A tyrosine on a helix of AF_2093, an uncharacterized protein from Archaeoglobus fulgidus, sits in the middle of the site this antibody Fv is modelled against. Aromatic and charged side chains surround it on the helix, and a strand and short loop lie alongside.

Target sequence: MDVEIVEELSKMLAGRKAVTEEEIRRKAIRCALKIMGARLVGIDAELIEDVTCSLIDCPITLKSLHFSEKVKIGDVLFYHPHVIKPEKEDFEQAYFEYKQSKKFLDAFDIMREVTDRFFEGYEAEGRYMRKYTKDGRNYYAFFSTIDDTFEDVDIHLRMVDEVDGDYVVIVPTENELNPFLKFFKQYSEDAKRAGLKIWVVNPDEKTIDPFIGYPKDFRLLKGFKN

Starting Fv: VH: EVQLVESGGGLVKPGGSLRLSCAASGFTFRYYWMSWVRQAPGKGLEWVGRIKTKFDGGTTDYAAPVKGRFTISRDDSKNTLYLQMNSLKTEDTAVYYCTRSHDFSKGWPLDYWGQGTLVTVSS VL: DIVMTQSPDSLAVSLGERATINCKSSQSVLFSSDERNYLAWYQQKPGQPPKLLMWKASELQKGVPDRFSGSGSGAEFTLTISSLQAEDVAIYYCQQYYSTYTFGGGTKVEIK

Every structure and binding outcome here comes from computation, with nothing measured at the bench. Numbering runs sequentially along each chain rather than following an antibody scheme.

That tyrosine is target Tyr95. At the start, CDR-H3 lies against it and against target Lys88, Phe91 and Glu92, while CDR-L1 meets the target from Lys72 to Asp75. Each variant is built on, and compared with, the best design so far: the incumbent.

## Variant 1: heavy-chain 102

Predicted binding after heavy-chain His102→Asn is about the same. In CDR-H3, the histidine rests against target Glu92 and Tyr95, whereas asparagine finds no lasting partner. Nearby, heavy-chain Ser105 gains hydrogen bonds to the backbone of target Ile73 and Val76, which may offset the loss. The incumbent stays.

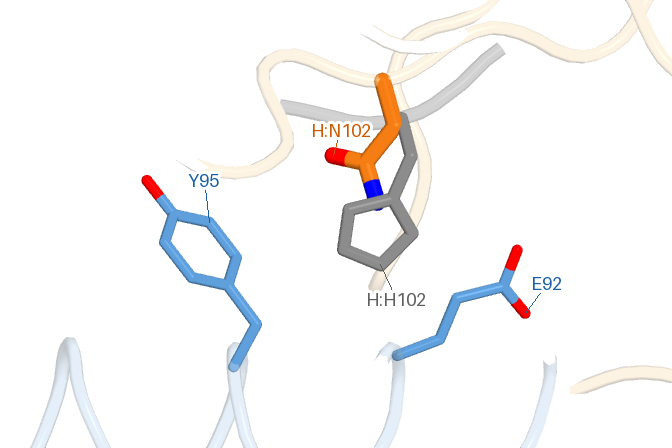
Heavy-chain His102→Asn, with the old side chain in gray, the new one in orange, and target Glu92 and Tyr95 in blue. Here and below, any dashes link polar atoms that lie close in one sampled model; some don't hold up in repeat predictions, and the text doesn't count them.

## Variant 2: heavy-chain 106

The heavy-chain Lys106→Leu variant shows essentially unchanged binding in the model. This CDR-H3 lysine only grazes target Gly74, while leucine packs against target Glu92 and Tyr95 in a shifted pose. Meanwhile, heavy-chain Phe104 loses target Ile73 and Phe78. It looks like one patch of packing traded for another, and the substitution is not kept.

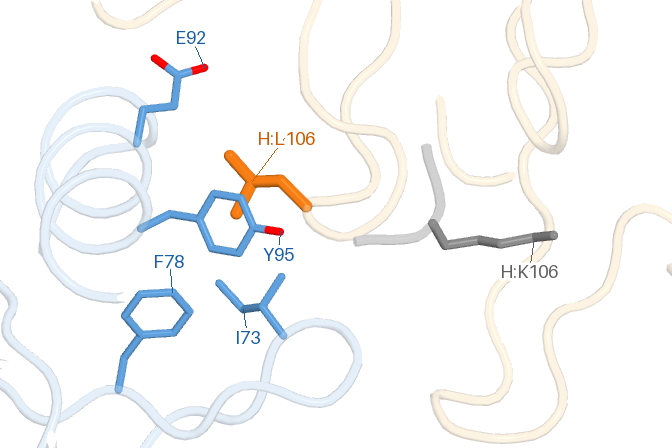
Heavy-chain Lys106→Leu near target Ile73, Phe78, Glu92 and Tyr95, with the old binder overlaid on the new pose.

## Variant 3: heavy-chain 102

With heavy-chain His102→Phe, computed binding improves. Phenylalanine keeps the histidine's contacts with target Glu92 and Tyr95 and also reaches Phe96. A larger, nonpolar ring plausibly suits this aromatic stretch of helix. Elsewhere, a salt bridge forms between light-chain Glu59 and target Lys85, and one between heavy-chain Arg100 and target Glu92 disappears. This variant becomes the incumbent.

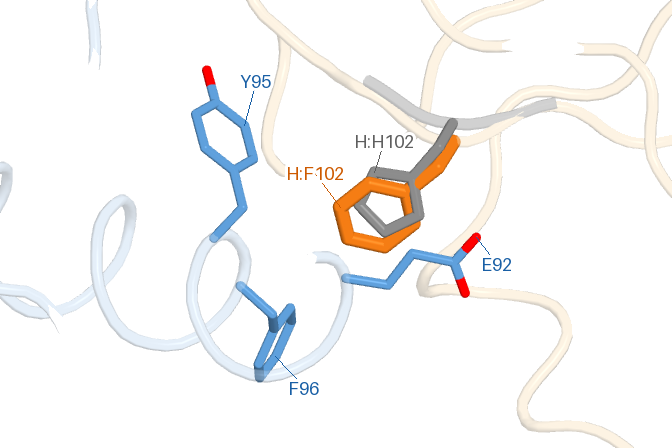
Heavy-chain His102→Phe beside target Glu92, Tyr95 and Phe96.

## Variant 4: heavy-chain 105

The heavy-chain Ser105→Trp variant's predicted grip is looser than before. The CDR-H3 serine hydrogen-bonds through its backbone to target Tyr95, but tryptophan only brushes that residue, and heavy-chain Phe102 loses target Phe96. The bulky indole may keep the loop from seating properly. Serine stays.

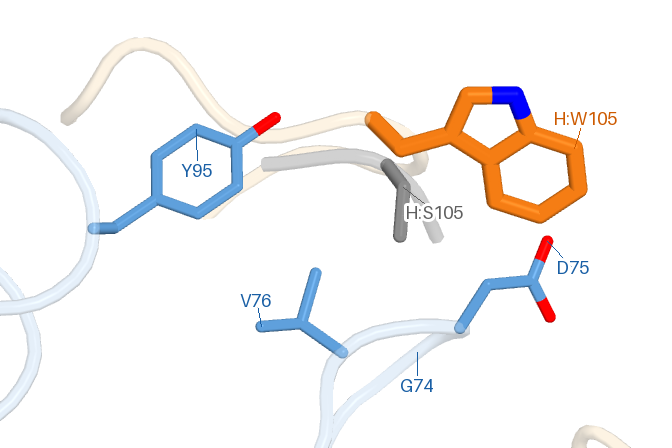
Heavy-chain Ser105→Trp with target Gly74, Asp75, Val76 and Tyr95.

## Variant 5: light-chain 61

Swap in light-chain Gln61→Asp and the Fv is expected to bind much like the incumbent. The CDR-L2 glutamine hardly reaches target Lys88 and Glu89. Aspartate forms a salt bridge with the lysine but also sits near the glutamate, so attraction and repulsion may cancel. It is not carried forward.

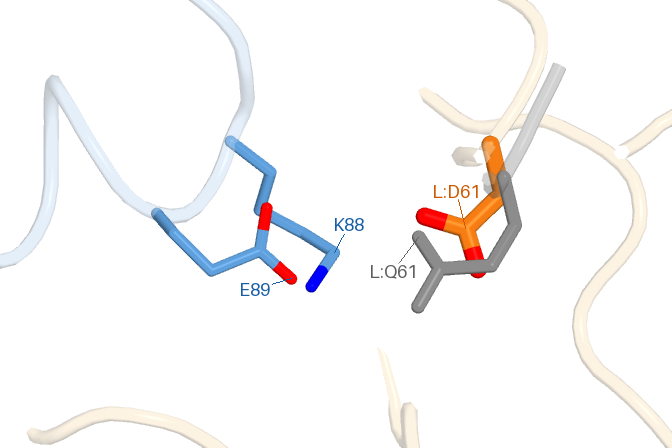
Light-chain Gln61→Asp beside target Lys88 and Glu89.

## Variant 6: light-chain 61

With light-chain Gln61→Glu, modelled affinity is preserved. The longer acid bridges to target Lys88 without the close approach to Glu89, so repulsion alone cannot explain why both acids fail to help. Heavy-chain Phe102 also loses target Phe96 here. Perhaps a salt bridge at this position barely repays the cost of shedding water. Glutamine remains.

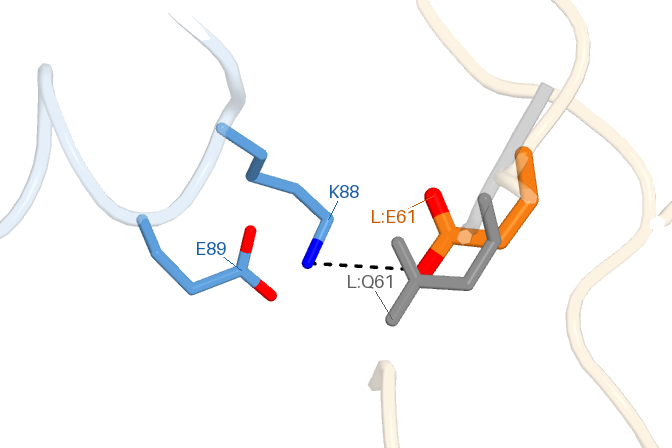
Light-chain Gln61→Glu beside target Lys88 and Glu89.

## Variant 7: light-chain 31

Predicted binding after light-chain Phe31→His is weaker. In CDR-L1, phenylalanine lies over target Gly74 and Asp75, while histidine holds no stable contact. Heavy-chain Phe104 also loses target Ile73 and Tyr95. Glycine leaves backbone exposed for a ring to cover, and the smaller, more polar imidazole probably covers it less well. The incumbent stands.

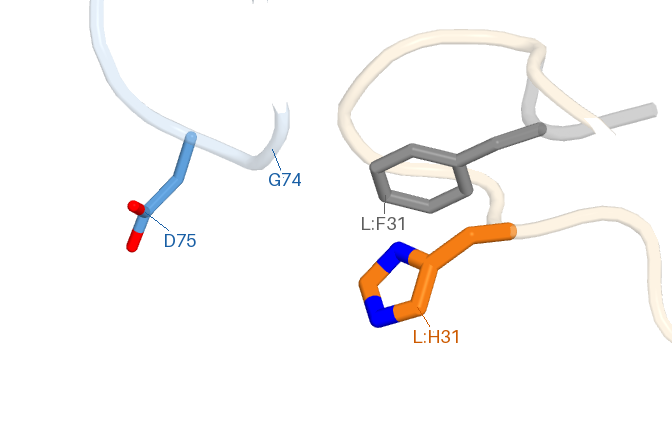
Light-chain Phe31→His at target Gly74 and Asp75.

## Variant 8: light-chain 56

The light-chain Lys56→Trp variant shows improved binding in the prediction. The CDR-L2 lysine merely skims target Ile73 and Phe91, whereas tryptophan settles against Ile73. Replacing a charge with a broad ring beside these hydrophobic residues is the likely benefit. Light-chain Ser33 also gains a hydrogen bond to the backbone of target Gly74, while losing one to Lys72. The new incumbent carries this tryptophan along with heavy-chain Phe102.

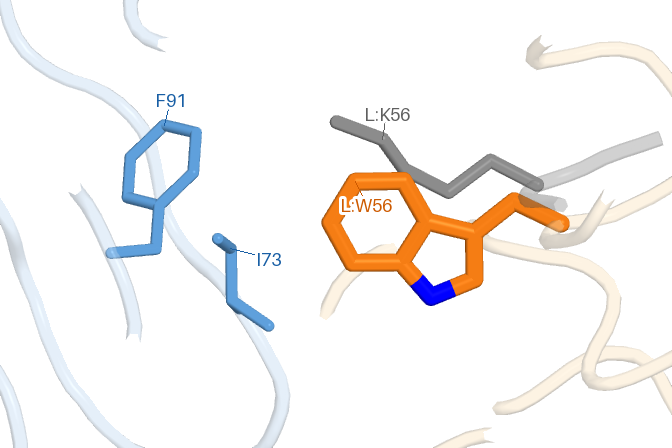
Light-chain Lys56→Trp beside target Ile73 and Phe91.

## Variant 9: heavy-chain 55, light-chain 31 and 55

After heavy-chain Phe55→Glu, light-chain Phe31→Tyr and light-chain Trp55→Tyr together, computed binding is about unchanged. In CDR-H2, glutamate trades packing against target Lys99 and Lys103 for a salt bridge to Lys99, and heavy-chain Asp56 loses its own bridge to that lysine.

Both tyrosines keep the old packing and add hydrogen bonds: light-chain Tyr31 to target Asp75, and light-chain Tyr55, in the framework, to the backbone of target Lys88. However, heavy-chain Ser105 loses its bonds to target Tyr95. The individual effects cannot be separated, and none of the substitutions is kept.

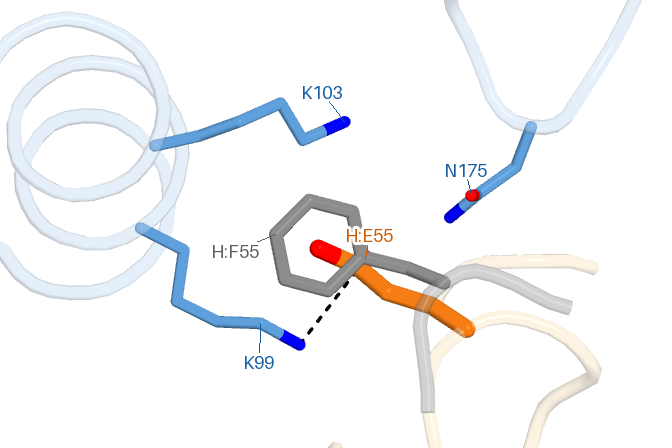
Heavy-chain Phe55→Glu with target Lys99, Lys103 and Asn175.

## Variant 10: heavy-chain 108, light-chain 34 and 55

With heavy-chain Trp108→Tyr, light-chain Asp34→Val and light-chain Trp55→Ser, the predicted grip is far looser. The Fv can no longer be placed reliably, so only the old contacts are informative. Both tryptophans pack against target Lys88, and the one in CDR-H3 also touches target Phe91 and hydrogen-bonds to Glu92. The CDR-L1 aspartate bonds to the backbone of target Gly74. Disturbing all of these probably removes too much support, though no single substitution can be blamed. The incumbent stays.

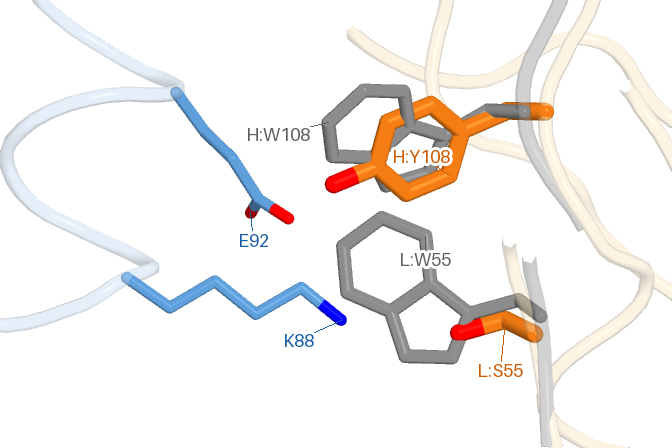
Heavy-chain Trp108→Tyr and light-chain Trp55→Ser near target Lys88 and Glu92, with the old binder overlaid on the new pose.

## Variant 11: heavy-chain 31 and 54, light-chain 33

Swap in heavy-chain Tyr31→Ile, heavy-chain Lys54→Tyr and light-chain Ser33→Gln, and the modelled Fv probably ends up a weaker binder. The CDR-H1 isoleucine still meets target Phe96, and the CDR-H2 tyrosine adds contact with target Asn175 and a hydrogen bond to Glu176. In CDR-L1, serine's bonds to target Lys72, Gly74 and Asp75 give way to a bond from glutamine's backbone to Lys72. That thinner network could be the cost, but it is not tested alone. The variant is set aside.

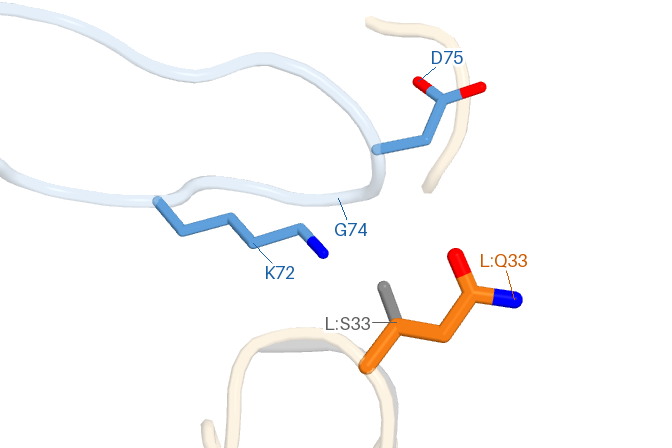
Light-chain Ser33→Gln with target Lys72, Gly74 and Asp75.

## Variant 12: light-chain 62

With light-chain Lys62→Arg, predicted affinity holds steady. The CDR-L2 lysine pairs with target Glu87, while arginine leans on that residue and pairs with target Glu89 instead. Exchanging one salt bridge for another seems to gain little, and lysine is retained.

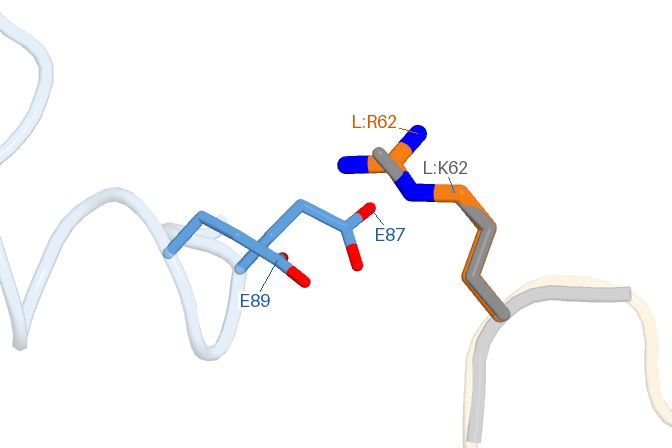
Light-chain Lys62→Arg beside target Glu87 and Glu89.

## Variant 13: light-chain 36

Computed binding after light-chain Arg36→Met is weaker. The CDR-L1 arginine hydrogen-bonds to the backbone of target Lys72. Methionine's side chain has no donor and scarcely reaches target Val71 and Lys72. Across the interface, heavy-chain Asp56 also loses its salt bridge to target Lys99, suggesting that the arginine helps hold the whole Fv in position. Arginine stays.

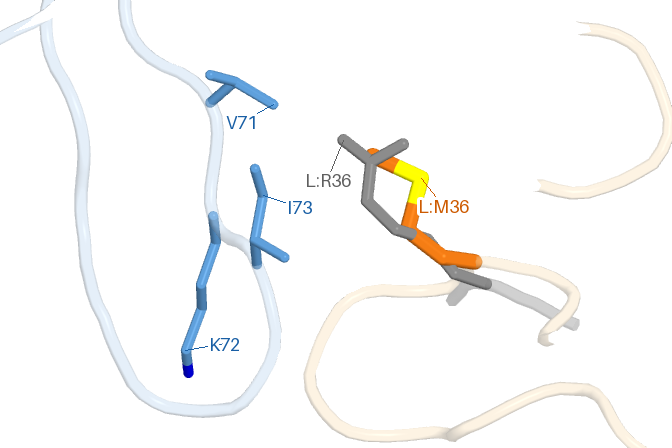
Light-chain Arg36→Met along target Val71, Lys72 and Ile73.

## Variant 14: heavy-chain 55, 103 and 104

The variant with heavy-chain Phe55→Trp, Asp103→Met and Phe104→Trp shows improved predicted binding. The CDR-H2 tryptophan lies against target Lys99, Gln100 and Asn175, giving up phenylalanine's contact with target Lys103. In CDR-H3, methionine exchanges a salt bridge with target Lys99 for packing against Phe96. Heavy-chain Trp104 keeps target Ile73, Phe78 and Tyr95, and reaches Phe91 in place of Gly74. Fuller coverage of the hydrophobic patch is a reasonable explanation, but the credit belongs to the set, which is carried forward whole.

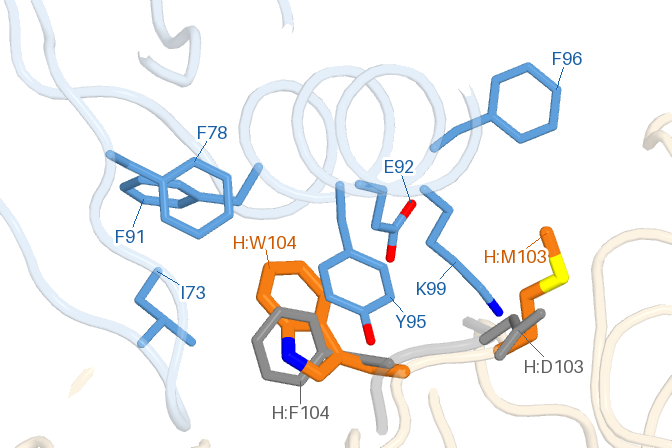
Heavy-chain Phe104→Trp and Asp103→Met among target Ile73, Phe78, Phe91, Tyr95, Phe96 and Lys99.

## The resulting design and what the target wants

Variant 14 is the best overall and is predicted to bind far better than the start, with a confidently modelled interface. It carries heavy-chain Phe55→Trp, His102→Phe, Asp103→Met and Phe104→Trp, plus light-chain Lys56→Trp.

Final Fv: VH: EVQLVESGGGLVKPGGSLRLSCAASGFTFRYYWMSWVRQAPGKGLEWVGRIKTKWDGGTTDYAAPVKGRFTISRDDSKNTLYLQMNSLKTEDTAVYYCTRSFMWSKGWPLDYWGQGTLVTVSS VL: DIVMTQSPDSLAVSLGERATINCKSSQSVLFSSDERNYLAWYQQKPGQPPKLLMWWASELQKGVPDRFSGSGSGAEFTLTISSLQAEDVAIYYCQQYYSTYTFGGGTKVEIK

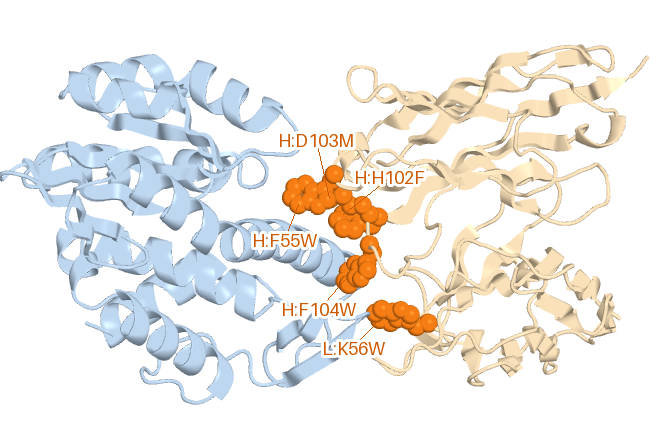
The final complex, with the target in pale blue, the Fv in pale orange and the side chains that differ from the start as orange spheres.

The predictions favor large nonpolar side chains over target Ile73, Phe78, Phe91, Tyr95 and Phe96. Phenylalanine at heavy-chain 102 and tryptophan at light-chain 56 each help as single substitutions, while heavy-chain Met103 and Trp104 are supported only as a group with heavy-chain Trp55.

Along the target from Lys72 to Asp75, they favor a six-membered aromatic ring at light-chain 31, a hydrogen-bonding arginine at light-chain 36 and, less certainly, serine at light-chain 33. They also favor keeping heavy-chain Trp108 and light-chain Trp55 against target Lys88, together with light-chain Asp34 at the loop, since replacing all three is very costly.

The things to avoid are a bulky residue at heavy-chain 105 and the loss of CDR-L1's hold on the target backbone. Adding or moving salt bridges around target Glu87, Lys88 and Glu89 is tolerated but brings no predicted gain.